Designing a minibinder against a SEL1-like repeat protein

The starting design is a 64-residue minibinder that lies with two helices against a SEL1-like repeat protein from Xanthomonadaceae.

Target: MSLVVGNGRRNMLVNMKPSLWLLLIAGAVAAAHAQPSVSASEDPAPALECNGAVYRFLPGEVNYCLALKMWEKGDYRRGEEFLLLAAGWGSKPAQYSLGLAYFNGEGVAKDRPLGLAWLTLAAERDDPTFKAVMRSVYAAMPVDERGRAEVLYAKLREQYRDDVAAVRAKTRYDRAIRAVAGNAAYSPRLCIAGLNSGALAGDVDAVSQSCPPATQAVETLNKMSEQYFKGWRSRVDVGPLQEVREPEVRPHDPAG

Starting design: MDLDELDDDDRRFLRMMLENYADLLKRFIESPAGDDPDAVKEVLKEIREEIQQFYIAFNDNYPV

Structure prediction before any mutation:
Amino acid sequence: MSLVVGNGRRNMLVNMKPSLWLLLIAGAVAAAHAQPSVSASEDPAPALECNGAVYRFLPGEVNYCLALKMWEKGDYRRGEEFLLLAAGWGSKPAQYSLGLAYFNGEGVAKDRPLGLAWLTLAAERDDPTFKAVMRSVYAAMPVDERGRAEVLYAKLREQYRDDVAAVRAKTRYDRAIRAVAGNAAYSPRLCIAGLNSGALAGDVDAVSQSCPPATQAVETLNKMSEQYFKGWRSRVDVGPLQEVREPEVRPHDPAG
Amino acid sequence: MDLDELDDDDRRFLRMMLENYADLLKRFIESPAGDDPDAVKEVLKEIREEIQQFYIAFNDNYPV
Repeated sequence: MSLVVGNGRRNMLVNMKPSLWLLLIAGAVAAAHAQPSVSASEDPAPALECNGAVYRFLPGEVNYCLALKMWEKGDYRRGEEFLLLAAGWGSKPAQYSLGLAYFNGEGVAKDRPLGLAWLTLAAERDDPTFKAVMRSVYAAMPVDERGRAEVLYAKLREQYRDDVAAVRAKTRYDRAIRAVAGNAAYSPRLCIAGLNSGALAGDVDAVSQSCPPATQAVETLNKMSEQYFKGWRSRVDVGPLQEVREPEVRPHDPAG
Repeated sequence: MDLDELDDDDRRFLRMMLENYADLLKRFIESPAGDDPDAVKEVLKEIREEIQQFYIAFNDNYPV
């Protein structure tokens, strides 16, 4: 979308004679501080437009993407609502973002104990960065604030811990993928608009391409799902003992 | 996706998307670009296409 505020190129209306504007900017901004915000994590690629076609499979991804867009443009109310929706679908980046936002008071009223509670949820999968940040915040927090954070964490985990939120998201994903896979086998000309592999990978030129076969979309969605659930300890079906009898001597634990 | 499968969070998501599009259109119309009928038509076309993408995503049996 191109919003042109150019009736006659209003830039010409500002006949900037002296550098009064530069002085105001320099005086206000140059400033003695160079404390970068934590916003360096995700420069939103214009090519990935928070693809709505992904929503029925991984609503947490779409809500998180939209939250980042809202935050970038200063719409912190909607940004927080999208983060909360994404967090309820088990998005750890969303829970981490909520933690940082409350800890720093960025876009929301500062609440360091609430920030720690969210950071603790985000660290649930042992992501090294999330865990390191959570531990650092915990170690620096006064004992009375830690007590409040514990109460807040206990409340938040009822809805947002992985054995609730990630289970919910996985159930949603598996149902949606099964429906697509069944339709592809039954009607091979069906496809899902907006889910071609290029569009899902953020290639803006691919967004306008024709609707690819559902089998290709399923493969791409499965890769997104693997990343979305990375580190989650879902139930692992251990085969019967008969499957173990053939020695897996090939667990090549390299000489390490 | 079957409409019977929408839960409260799906409805909140749809409400927030509609609010976002309404705000974008309002800000555009209130800007000087909103005085250009062709620019307004292009923005409305883009919003319609994005809404269609979500409609397709919520419908399990739509034509290709």

The binder's first helix sets Phe13, Met16 and Met17 against a largely nonpolar target patch around Tyr55, Leu66 and Phe82, while its acidic residues pair with the target's Arg77, Arg78, Arg168 and Arg172. The second helix reaches target Gly52 and Tyr55, and the tail rests near target Cys191. Every structure and outcome here is a computed prediction, with no laboratory measurement behind it. Mutations are always in the binder, and the starting design serves as the current lead until a candidate improves on it.

1. What does p.Asp10Tyr + p.Gln53Val + p.Val64Trp do? Asp10 hydrogen-bonds to target Tyr55 and pairs with Arg172, Gln53 grazes target residues 51–53, and Val64 lies against the target's Cys191 loop. Prediction: affinity decreases sharply. The candidate cannot be placed reliably on the target. Losing the Asp10 charge is a plausible cause, though any of the mutations could contribute.

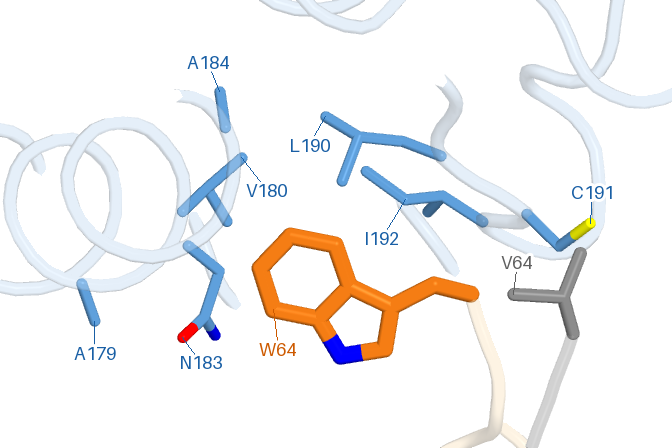
The p.Val64Trp site near target Asn183, Leu190 and Cys191, with the old side chain gray, the new one orange and target residues blue. In every panel, a dashed line is a polar contact in that particular model; the description keeps to bonds found in a majority of the models.

2. How does p.Asn20Tyr + p.Ala57Met + p.Val64Phe fare? Asn20 just reaches target Met70 and Arg78, Ala57 rests on target Gly52, and Val64 lies along the Cys191 loop. Prediction: this candidate is predicted to bind better and becomes the current lead. The binder repositions, with Tyr20 against target Leu48, Met70 and Arg78, and Met57 against target Tyr55 and Arg56. Phe64 only brushes target Cys191. Larger side chains at 20 and 57 probably fill unused space, but neither is tested alone.

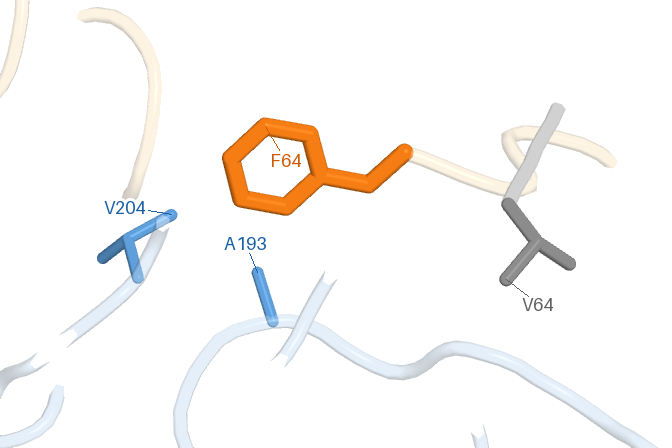
The p.Val64Phe site with target Ala193 and Val204, the old binder laid onto the new pose.

3. Does p.Ile56Met matter, given that Ile56 now only skims target Ala193? Prediction: affinity is essentially unchanged, so the current lead stays. Met56 finds no lasting partner, although the binder's Met1 gains contact with target Arg56 and Arg172. In this pose, position 56 seems to contribute little.

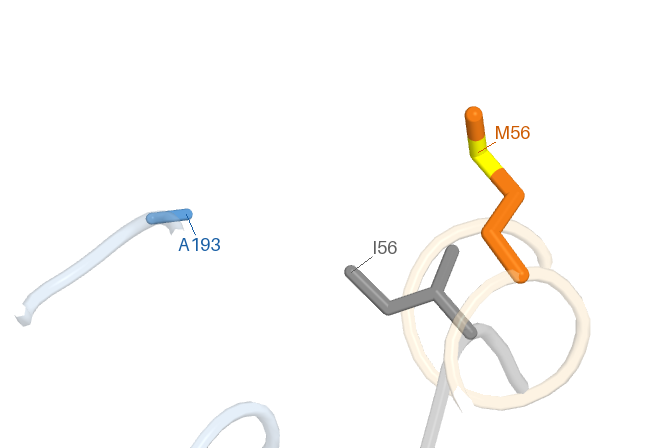
The p.Ile56Met site beside target Ala193.

4. What follows from p.Asp9Val + p.Phe13Tyr + p.Glu19Tyr? Asp9 pairs with target Arg168 and touches Leu85, Phe13 nestles among target Tyr55, Val62, Asn63, Leu66 and Phe82, and Glu19 has a backbone hydrogen bond with target Arg78. Prediction: affinity is much lower, and no dependable bound arrangement emerges. Removing acids beside arginines may hurt, as may pushing a hydroxyl into a mostly nonpolar pocket.

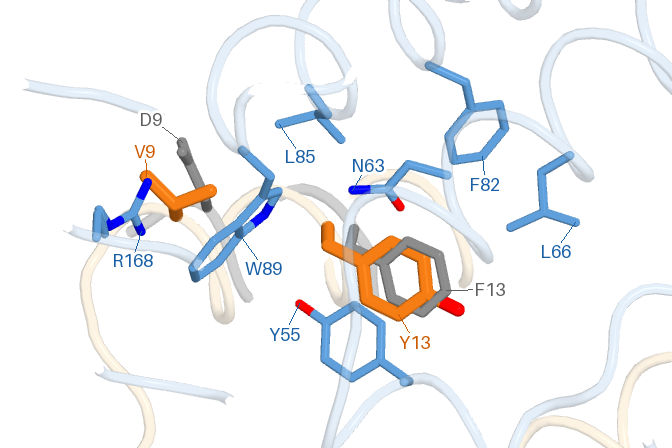
The p.Phe13Tyr and p.Asp9Val sites with target Tyr55, Leu66, Phe82, Leu85 and Arg168.

5. What about p.Asp10Pro alone, at the residue that engages target Tyr55 and Arg172? Prediction: the candidate is predicted to bind far worse, with no trustworthy placement. Proline can make neither the side-chain hydrogen bond nor the salt bridge, and may also distort the helix. Tyrosine in candidate 1 likewise removes the carboxylate, which suggests that this group anchors the binder.

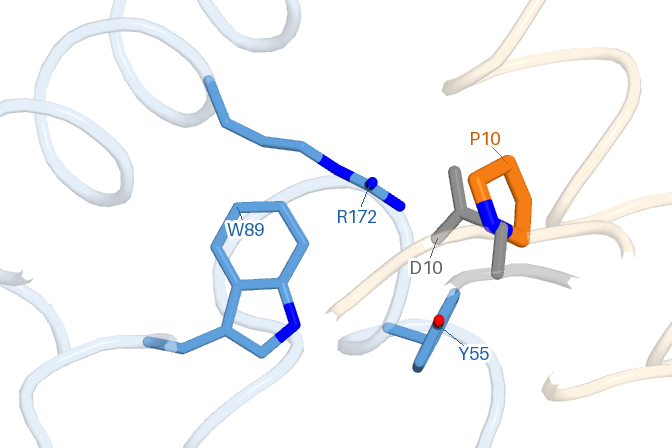
The p.Asp10Pro site with target Tyr55, Trp89 and Arg172, the variant laid onto the earlier design's pose.

6. What happens with p.Met16Leu, where methionine lies against target Arg78, Glu81 and Phe82? Prediction: affinity increases, and this becomes the current lead. Leu16 keeps the contacts with target Glu81 and Phe82, and the binder's Arg12 gains a salt bridge to Glu81. The shorter, less flexible leucine may fit more snugly and leave room for that pairing.

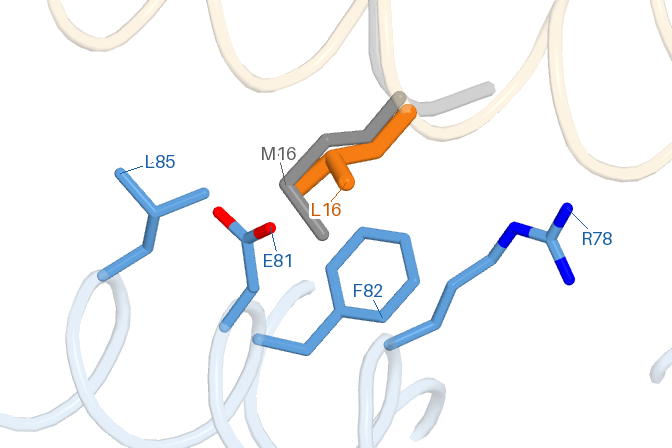
The p.Met16Leu site with target Arg78, Glu81, Phe82 and Leu85.

7. How does p.Asp9Ile + p.Leu16Trp + p.Glu19Gln compare? Asp9 pairs with target Arg168, Leu16 meets target Glu81 and Phe82, and Glu19 now pairs with target Arg77 and Arg78. Prediction: affinity falls steeply. Ile9 reaches target Trp89 and Trp16 hydrogen-bonds to target Glu81, but the binder moves, and the salt bridges from its positions 7, 9 and 19 disappear. The added bulk apparently cannot make up for the lost charge pairing.

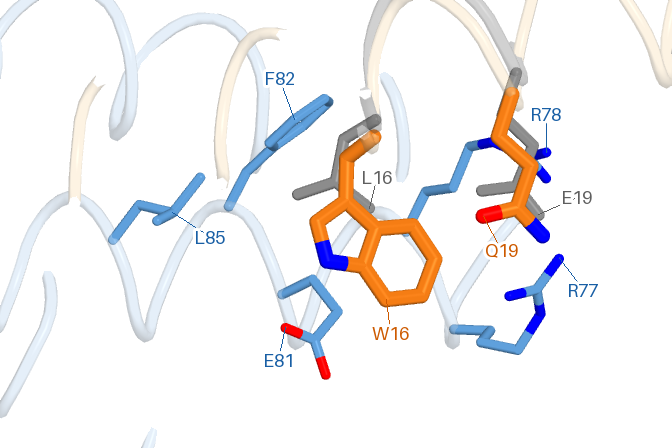
The p.Leu16Trp and p.Glu19Gln sites with target Arg77, Arg78, Glu81 and Phe82.

8. What comes of p.Phe13Ala + p.Val43Leu + p.Gln53Leu? Phe13 fills the pocket between target Tyr55 and Phe82, while Val43 grazes target Pro44 and Gln53 grazes target residues 51–53. Prediction: affinity is higher, giving a new current lead. Ala13 and Leu53 touch the target only lightly, and Leu43 has no consistent partner. However, the binder resettles: its Glu46 and Glu50 pair with target Lys73 and Lys69, and its Ile56 meets target Gly52. A smaller residue at 13 may let the second helix approach, though the credit belongs to the set.

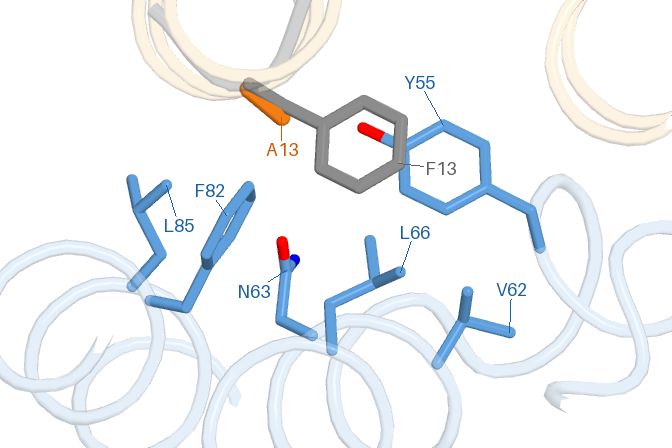
The p.Phe13Ala site with target Tyr55, Val62, Asn63, Leu66, Phe82 and Leu85.

9. Can p.Asn59Phe make a difference when Asn59 has no regular contact with the target? Prediction: the candidate is predicted to bind better and takes over as the current lead. Phe59 also stays off the target, but the binder's Leu53 now sits against target Cys50. The effect is presumably indirect, perhaps a steadier end to the second helix.

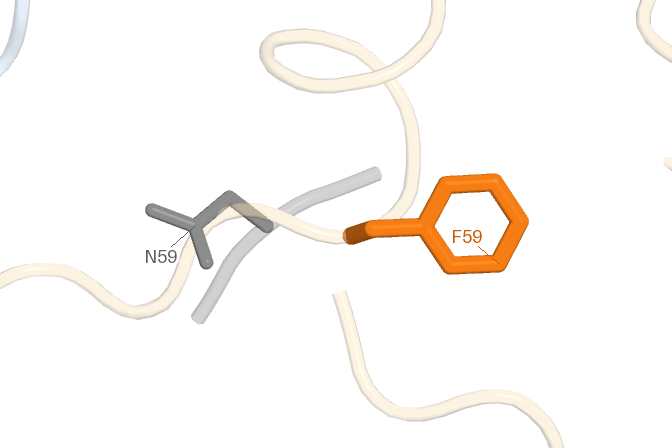
The p.Asn59Phe site, with no target residue close enough to draw.

10. What is the effect of p.Leu53Met + p.Ile56Leu + p.Phe58His? Leu53 contacts target Cys50, Ile56 covers target Gly52 and Ala53, and Phe58 leans on target Tyr55. Prediction: affinity decreases greatly. Met53 spreads over target residues 51–53 and Val207, Leu56 loses its hold, and His58 stays with Tyr55. The binder slides, breaking its Arg12 and Glu46 salt bridges, so even modest changes along this helix seem able to upset the overall fit.

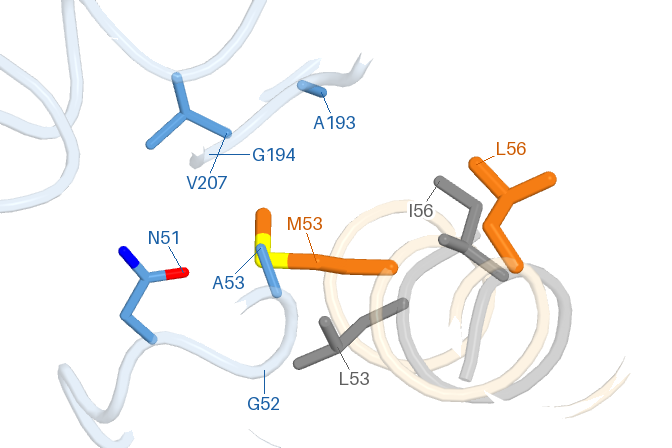
The p.Leu53Met and p.Ile56Leu sites with target Asn51, Gly52, Ala53 and Val207, the old binder laid onto the new pose.

11. What does p.Tyr62Pro do? Tyr62 hydrogen-bonds to the backbone of target Ala53 and touches Arg56 and Ile192. Prediction: affinity holds about level, and the current lead is kept. Pro62 retains none of those contacts, suggesting that they add little.

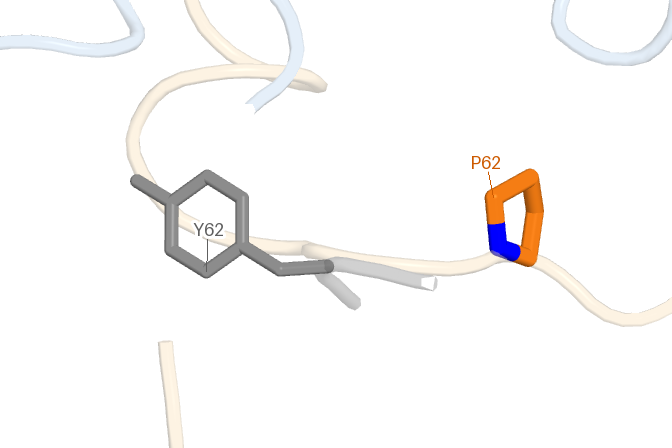
The p.Tyr62Pro site, the old binder laid onto the new pose, with no target residue close enough to draw.

12. And p.Phe64Met, where the ring now rests on target Asn183 and Leu190? Prediction: there is no clear change in affinity, so phenylalanine stays. Met64 merely brushes target Arg189. The chain end is probably too mobile to be an anchor.

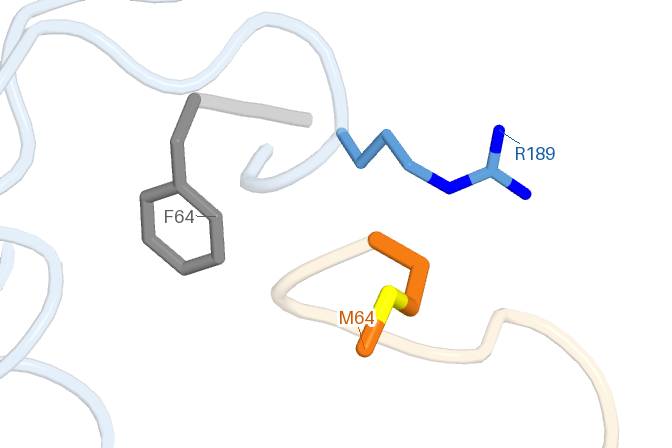
The p.Phe64Met site with target Arg189, the old binder laid onto the new pose.

13. How does p.Asp35Tyr fare, at a loop residue with no lasting target partner? Prediction: affinity is far lower. Tyr35 makes no lasting contact either, and the binder's Leu53 loses target Cys50. The contacts hardly explain so large a drop; aspartate may help shape the turn between the helices.

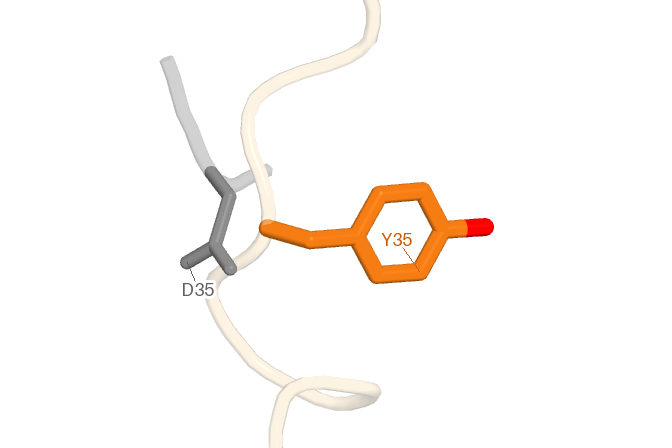
The p.Asp35Tyr site, with no target residue close enough to draw.

14. What about p.Arg27Lys + p.Asp35Tyr + p.Ile56Ser? Of the old residues, only Ile56 consistently meets the target, at Gly52 and Ala53. Prediction: this candidate is predicted to bind much worse. Ser56 keeps only target Gly52, and the binder's Met17 loses target Leu66. Since p.Asp35Tyr causes a large drop alone, the other mutations cannot be judged here.

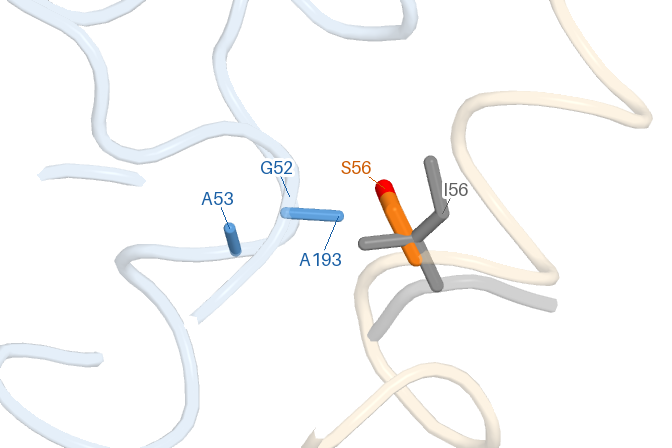
The p.Ile56Ser site with target Gly52, Ala53 and Ala193.

15. What does p.Arg27Lys do by itself, with Arg27 making no stable target contact? Prediction: affinity stays about the same, and the current lead stands. Lys27 preserves the charge and also stays clear of the target, so it is an unlikely cause of the previous drop.

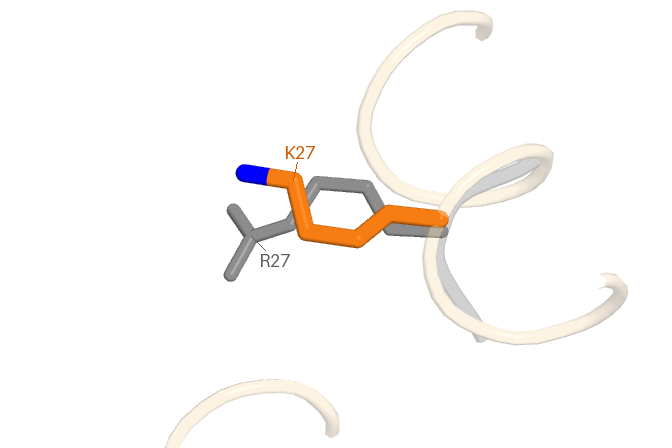
The p.Arg27Lys site, with no target residue close enough to draw.

The best design is candidate 9, which carries p.Phe13Ala + p.Met16Leu + p.Asn20Tyr + p.Val43Leu + p.Gln53Leu + p.Ala57Met + p.Asn59Phe + p.Val64Phe. Its predicted affinity is far higher than the starting design's, and its interface is modelled with confidence.

Final design: MDLDELDDDDRRALRLMLEYYADLLKRFIESPAGDDPDAVKELLKEIREEIQLFYIMFFDNYPF

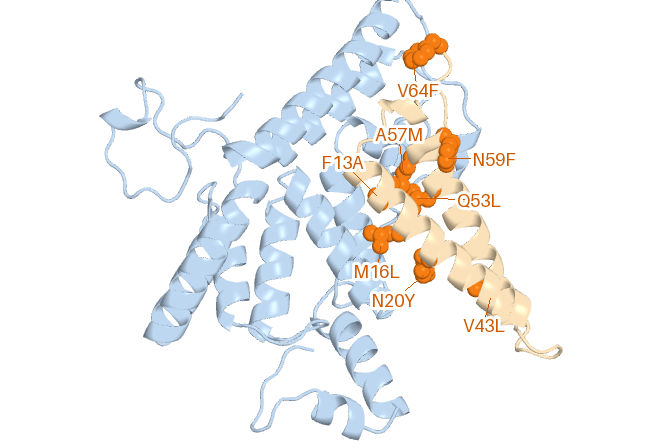
The whole final complex, with the target pale blue, the binder pale orange and the side chains that differ from the start as orange spheres.

For this target, the predictions favor a nonpolar center ringed by complementary charges. The binder's Leu16, Met17, Tyr20, Met57 and Phe58 cover target Tyr55, Leu66, Met70 and Phe82, while its Leu53 and Ile56 cover target Cys50, Gly52 and Ala53. Leucine is preferred to methionine at 16, and position 13 can be small, at least alongside leucines at 43 and 53. Around this center, the best design places acids at 7, 9 and 10 for target Arg168 and Arg172, at 19 and 23 for target Arg77 and Arg78, and at 46 and 50 for target Lys73 and Lys69. Its Arg12 pairs with target Glu81.

The predictions disfavor replacing Asp10 and, less certainly because they change only in combinations, the acids at 9 and 19. Binder positions 27, 62 and 64 tolerate the substitutions tried. Positions off the interface still count, with phenylalanine favored at 59 and tyrosine best avoided in place of Asp35.